# Antibody design against Bacillus subtilis UPF0223 protein YktA

YktA sequence: MEYQYPMNEDWTTEEAVDVIAFFQQVELAYEKGADREELLKAYRRFKEIVPGKAEEKKLCGEFEEQSTYSPYRTVKQARESDHAKIKM

Starting Fv, numbered sequentially along each chain: VH: EVQLVQSGAEVKKPGSSVKVSCKASGGNFRNELTSWVRQAPGQGLEWMGVILPIYDKINYAQKFQGRVTITADESTSTAYMELSSLRSEDTAVYYCARRVTPYDGLEPTTYWGQGTLVTVSS VL: NFMLTQPHSVSESPGKTVTISCTRSSGSIRKSYVQWYQQRPGSAPTTVIYDDTIRPSGVPDRFSGSIDSSSNSASLTISGLKTEDEADYYCQSYDSSRDTEVFGGGTKLTVL

The two are predicted to dock like this:
């Protein structure tokens, strides 16, 4: 079943795609496992686009509500893990 | 495997319109950018616009603003580019290009369709 | 907005090395990514470098990309030139302020 990724109409097309790419890394982490470096790279780019904590929490909450996957827990595990692959 | 297959060559009269299709396979069409780029005979690549289908998010090169319409159909994984009020200088090969996202082992690089020759002559 | 300037043509002998430049007219070359495309006569472009320096799978390791901040340029370097490398080469970047893709004018590489 497909769901929508969180969206901000003010993003450029490249910013929108890069936000989607971060949420896709969260999906990978829960489903097949994500490469740690790719996940952290996507998160760093996401934070460049969404630097404020309030908007980050809103977007990640919207994603988690629809997907059941937690971006917060995924990023936390990627930061704290020594493993090359992150599997939630 | 990522592939883009475009509709066939067209011959058009000045003042008419053309609509070129670009069917994507592989990757995640709705979540990825599809760009349209044209190339007049003996000339370089000229960017026309882009669509992100999931949001129907579209941007056009200023040169084509008002004459170009880019759309996407998620159910068929097909992007379309329509150029209206055709002139002889619109004779070109029209390409779609698709930048995939890094998902499930795919490299975040750009894949190109085979091109569609549009000839505008009286 | 900015332009990307490439030499119109370059040539070199088989087995030698050629470098094709791509100079950004305003703003830093590092502000956005650079991609490189190869286009053989009669064919669609194919990507030979993305994200400044990364070769897609299947592209020979004799192709390399680089960025030089001091000259505000990107470069495509092809070592061990082969006759099949004879093609047009385009650099491409992105203007985030206008949400547009920007292409260089293209460089015709002749292998003599």
């Amino acid at each position: 079943m497909e769901y929508q990724y969180p969206m901000n109409e003010d993003w450029t097309t490249e910013e929108a795609v890069d936000v989607i790419a971060f949420f896709q890394q969260v999906e990978l982490a829960y489903e097949k496992g994500a490469d740690r470096e790719e996940l952290l790279k996507a998160y760093r780019r996401f934070k460049e686009i969404v630097p404020g904590k309030a908007e980050e929490k809103k977007l990640c909450g919207e994603f988690e509500e629809q997907s059941t996957y937690s971006p917060y827990r995924t990023v936390k595990q990627a930061r704290e893990s020594d493993h090359a692959k992150i599997k939630m | 495997e990522v592939q883009l297959v475009q509709s066939g060559a067209e011959v058009k009269k000045p003042g008419s319109s053309v609509k070129v299709s670009c069917k994507a396979s592989g990757g995640n069409f709705r979540n990825e950018l599809t760009s349209w780029v044209r190339q007049a005979p003996g000339q370089g690549l000229e960017w026309m616009g882009v669509i992100l289908p999931i949001y129907d998010k579209i941007n056009y090169a200023q040169k084509f603003q008002g004459r170009v319409t880019i759309t996407a159909d998620e159910s068929t994984s097909t992007a379309y580019m329509e150029l209206s009020s055709l002139r002889s200088e619109d004779t070109a090969v029209y390409y779609c290009a698709r930048r995939v996202t890094p998902y499930d082992g795919l490299e975040p690089t750009t894949y190109w369709g085979q091109g569609t020759l549009v000839t505008v002559s009286s | 907005n900015f332009m990307l300037t490439q030499p119109h043509s370059v040539s070199e002998s088989p087995g030698k090395t050629v470098t094709i430049s791509c100079t950004r007219s305003s703003g830093s070359i590092r502000k956005s990514y650079v991609q490189w495309y190869q286009q053989r006569p009669g064919s669609a472009p194919t990507t030979v470098i993305y994200d400044d320096t990364i070769r897609p799978s299947g592209v020979p390791d004799r192709f390399s990309g680089s960025i030089d901040s001091s000259s505000n340029s990107a470069s495509l370097t092809i070592s061990g030139l082969k006759t099949e490398d004879e093609a047009d080469y385009y650099c491409q970047s992105y203007d985030s302020s206008r949400d547009t893709e920007v292409f260089g004018g293209g460089t015709k590489l002749t292998v003599l």

All structures and outcomes here were computed, and none was confirmed by experiment.

## Around target Thr13 and Glu14

Trial 1 put serine in place of heavy Leu33, lysine in place of heavy Thr101, arginine in place of light Tyr33 and leucine in place of light Asp99. Leu33 had touched target Thr13, Glu14 and Val17, while the others hydrogen-bonded to target Gln24, Glu14 and Thr13, respectively. The set was predicted to be harmful. New salt bridges formed, but those hydrogen bonds and heavy Arg99's bridge to Glu14 disappeared, perhaps outweighing them.

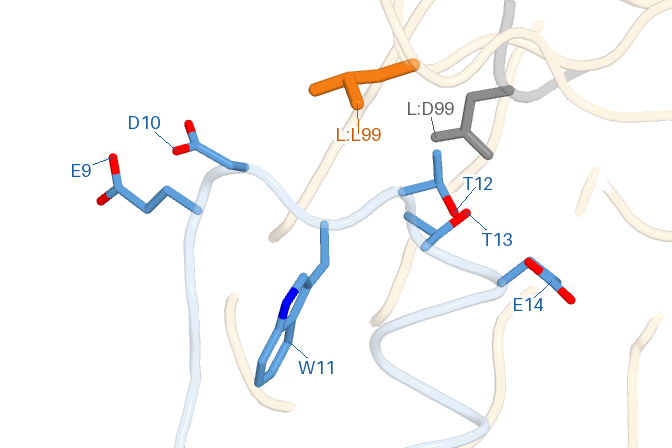
Leucine in place of light Asp99 near target Thr12 and Thr13, with the old side chain gray, the new orange and the target blue. Only one of the repeated predictions is pictured each time, with dashes for its possible hydrogen bonds; the text counts only contacts that most of the models share.

Trial 2 tried isoleucine in place of heavy Leu33 alone, against the same target patch. This too was predicted to be harmful. Isoleucine reached target Thr13 and Val17 but not Glu14, suggesting that side-chain shape mattered.

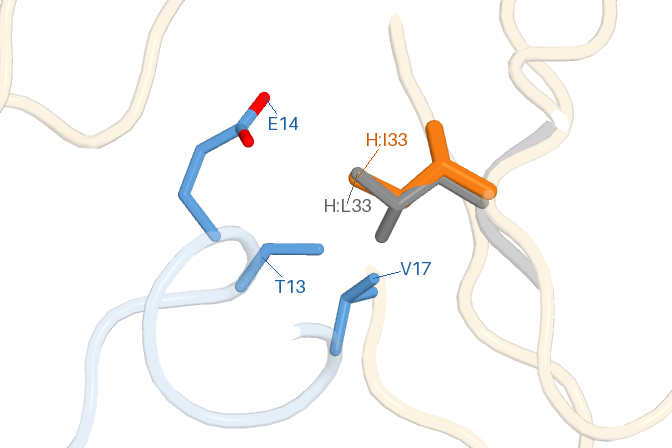
Isoleucine in place of heavy Leu33 beside target Thr13, Glu14 and Val17.

## The heavy chain and the target's N-terminal stretch

Trial 3 gave the heavy chain threonine in place of Val50, phenylalanine in place of Tyr55, serine in place of Lys57 and isoleucine in place of Tyr103. Tyr55 and Lys57 had hydrogen-bonded to target backbone, Val50 had touched target Thr13, and Tyr103 target Gln24 and Leu28. Together they were predicted to be harmful. The antibody shifted to target Asp82, Lys85 and Lys87, possibly for want of those backbone anchors.

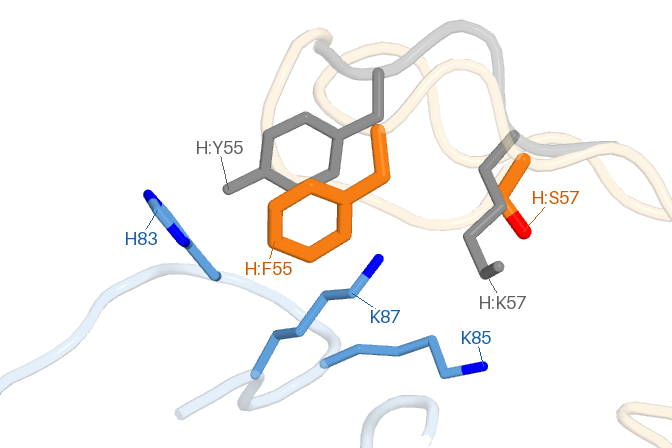
Phenylalanine and serine in place of heavy Tyr55 and Lys57 near target Lys85 and Lys87, with the old binder overlaid on the new pose.

Trial 4 put tryptophan in place of heavy Arg30, which had salt-bridged to target Glu2. Predicted to be helpful, it became the template, the design on which further mutations were made. Tryptophan found no stable partner, so the contacts left the gain unexplained.

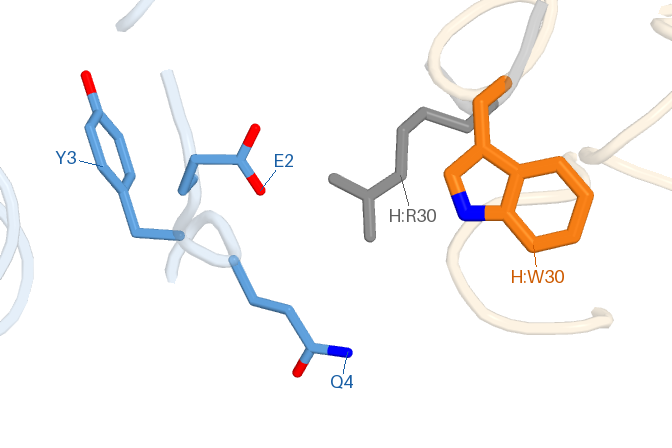
Tryptophan in place of heavy Arg30 near target Glu2, Tyr3 and Gln4.

Trial 5 combined arginine in place of heavy Trp30, phenylalanine in place of heavy Tyr55, valine in place of heavy Thr110 and glycine in place of light Asp52. Only Tyr55 had held the target steadily, at Met7 and the Tyr5 backbone. The combination was predicted to be helpful and became the template. Phe55 nestled among target Tyr5, Met7, Ala16 and Ile20, Arg30 grazed the N-terminus, and the others made no lasting contact. Nonpolar packing may have helped, though no mutation was isolated.

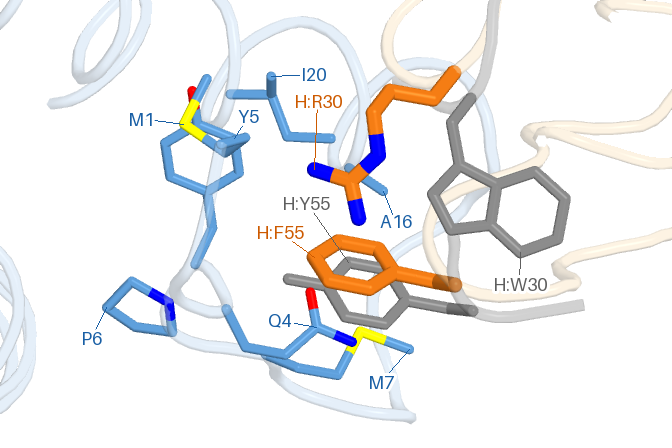
Phenylalanine and arginine in place of heavy Tyr55 and Trp30 near target Met1, Tyr5, Met7 and Ile20.

## Light CDR3 and target Glu14

Trial 6 tested histidine in place of light Tyr94, which had hydrogen-bonded to target Thr12 and rested against Glu14. The mutation was predicted to be harmful. The shorter ring still touched Glu14, but the Thr12 bond and heavy Arg99's bridge to Glu14 were lost, plausibly explaining the cost.

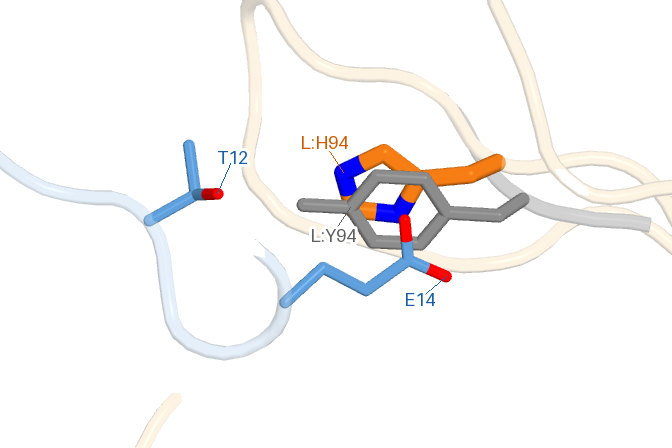
Histidine in place of light Tyr94 beside target Thr12 and Glu14.

Trial 7 paired that histidine with tyrosine in place of light Glu101, whose negative charge had sat near target Glu14. The pair was predicted to be helpful and entered the template. Both rings touched Glu14, and Tyr101 hydrogen-bonded to it. Since histidine alone had hurt, the tyrosine made the difference, probably by replacing repulsion with a hydrogen bond.

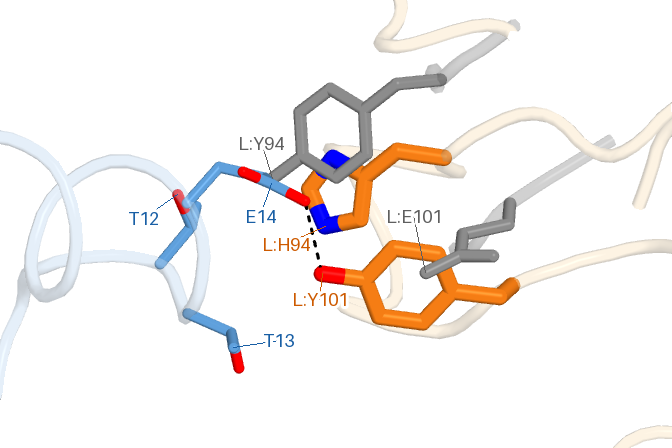
Histidine and tyrosine in place of light Tyr94 and Glu101 beside target Thr12, Thr13 and Glu14.

## The target's helical face and neighboring loops

Trial 8 put proline in place of heavy Tyr103, which had leaned on target Gln24. It was predicted to be harmless but no improvement, so the template stood. A new backbone hydrogen bond to target Gln25 may have offset losing heavy Asp104's salt bridge to target Lys32.

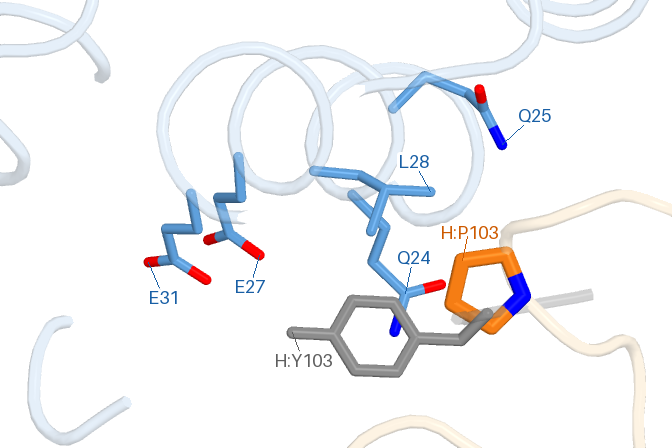
Proline in place of heavy Tyr103 near target Gln24, Gln25 and Leu28.

Trial 9 introduced tyrosine in place of both heavy Arg30, which had engaged target Glu2 and Tyr3, and light Asp99, which had hydrogen-bonded to target Thr13's backbone and side chain. The effect was predicted to be severely harmful. No reliable pose emerged, so contacts could not explain it or apportion blame.

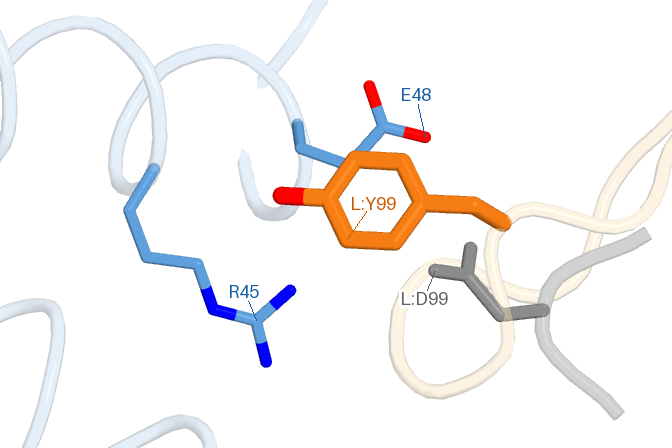
Tyrosine in place of light Asp99 near target Arg45 and Glu48, with the old binder overlaid on the new pose.

Trial 10 put phenylalanine in place of heavy Leu33, then touching target Thr13 and Val17, and threonine in place of heavy Phe55, which had covered target Tyr5, Pro6, Met7, Ala16 and Ile20. This was predicted to be very harmful. Phe33 kept leucine's partners, whereas Thr55 reached only Met7, making lost packing the likelier cause.

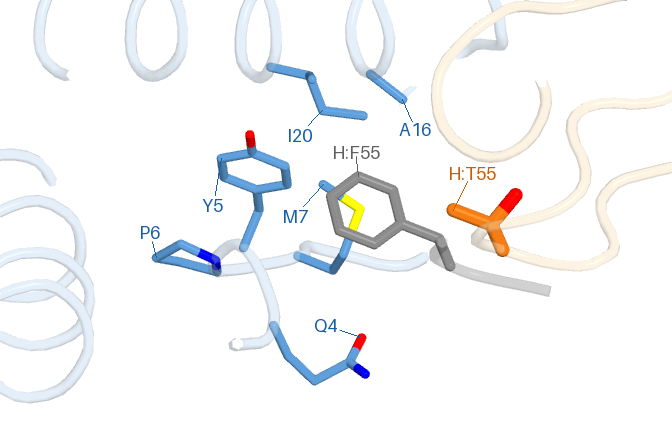
Threonine in place of heavy Phe55 near target Tyr5, Met7 and Ile20.

In trial 11, tyrosine stood in place of heavy Asn28, which had brushed target Gln24, and asparagine in place of heavy Arg99, the salt-bridge partner of target Glu14. The two were predicted to be harmful. Tyr28 remained marginal and the short, neutral Asn99 held nothing, so the missing bridge probably mattered.

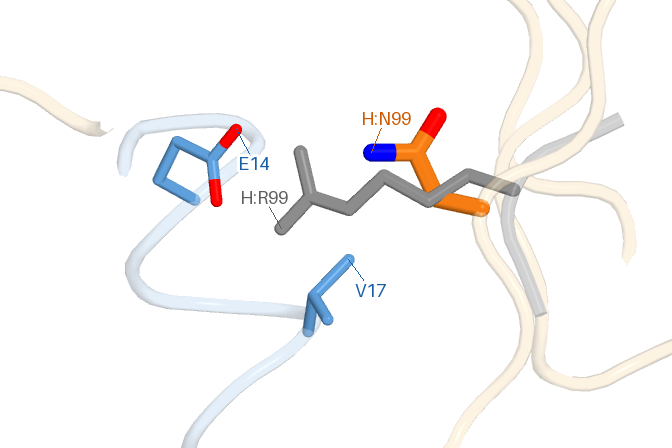
Asparagine in place of heavy Arg99 near target Glu14 and Val17.

## The light-chain rim and heavy CDR2

Trial 12 tried proline in place of light Ser96, which had skimmed target Thr12. Predicted to be harmless, it brought no gain and was not kept. Proline was equally peripheral, which likely explained the tolerance.

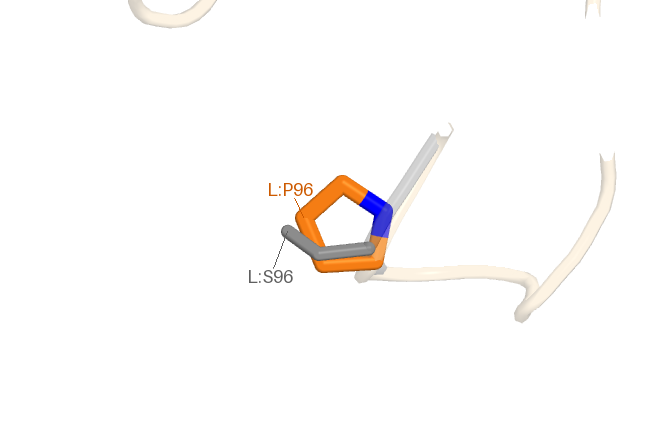
Proline in place of light Ser96, with no target residue close enough to draw.

Trial 13 put leucine in place of heavy Asn31, which had touched target Ile20, and isoleucine in place of heavy Phe55 on its nonpolar patch. The result was predicted to be harmful. Leu31 added target Tyr5, but Ile55 retained only target Met7, suggesting that hydrophobicity could not substitute for a broad ring.

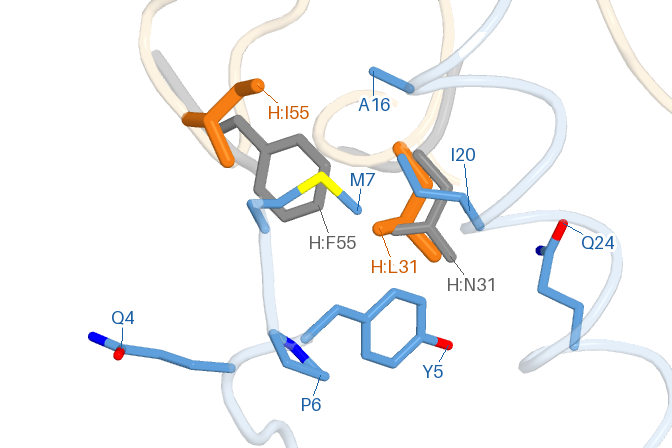
Isoleucine and leucine in place of heavy Phe55 and Asn31 near target Tyr5, Met7 and Ile20.

Trial 14 returned to the edge of target Thr12 with threonine in place of light Ser96. The predicted effect was neutral, and the template stayed. Threonine also merely grazed Thr12, apparently too lightly to matter.

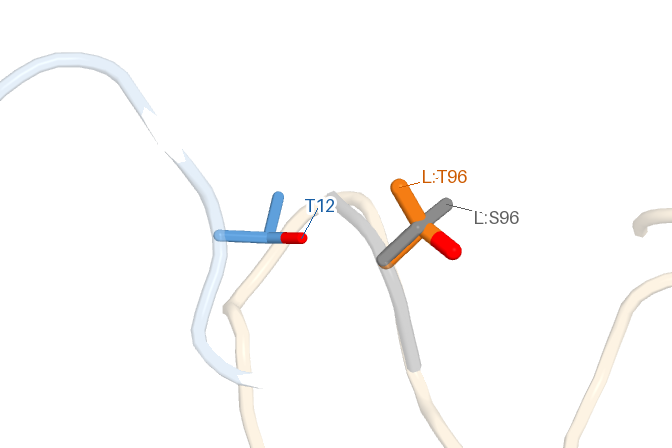
Threonine in place of light Ser96 near target Thr12.

Trial 15 put tyrosine in place of heavy Phe55 on the nonpolar patch and proline in place of light Tyr33, which had touched target Glu14 and hydrogen-bonded to target Arg45. The pairing was predicted to be harmful. Tyr55 kept most of the packing and added bonds to target backbone, while Pro33 lost both partners, making proline the likelier culprit.

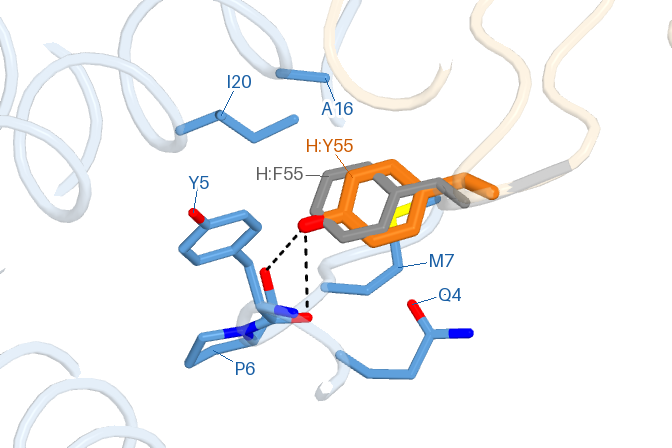
Tyrosine in place of heavy Phe55 near target Tyr5, Pro6 and Met7.

## The whole interface

The best design was the trial 7 template, confidently modelled and predicted to be far better than the start. It carried heavy Phe55 and Val110 with light Gly52, His94 and Tyr101.

Its sequence: VH: EVQLVQSGAEVKKPGSSVKVSCKASGGNFRNELTSWVRQAPGQGLEWMGVILPIFDKINYAQKFQGRVTITADESTSTAYMELSSLRSEDTAVYYCARRVTPYDGLEPTVYWGQGTLVTVSS VL: NFMLTQPHSVSESPGKTVTISCTRSSGSIRKSYVQWYQQRPGSAPTTVIYDGTIRPSGVPDRFSGSIDSSSNSASLTISGLKTEDEADYYCQSHDSSRDTYVFGGGTKLTVL

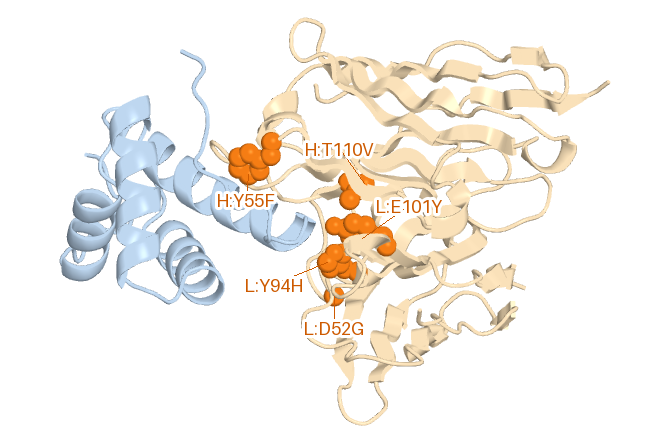
The final complex, target pale blue and binder pale orange, with side chains that differ from the start as orange spheres.

The predictions favored an aromatic ring at heavy 55, spanning target Tyr5, Pro6, Met7, Ala16 and Ile20. Around target Glu14 they favored positive charge at heavy 99, tyrosine at light 33, and a neutral hydrogen-bond donor rather than an acid at light 101. Near target Thr13 they favored leucine at heavy 33, with heavy Lys57 and light Asp99 bonding to backbone.

Light 96 and heavy 103 tolerated the mutations tried. The predictions argued against beta-branched residues at heavy 33 or 55 and against removing the polar anchors around target Thr13 and Glu14, although much of that evidence came from combined mutations.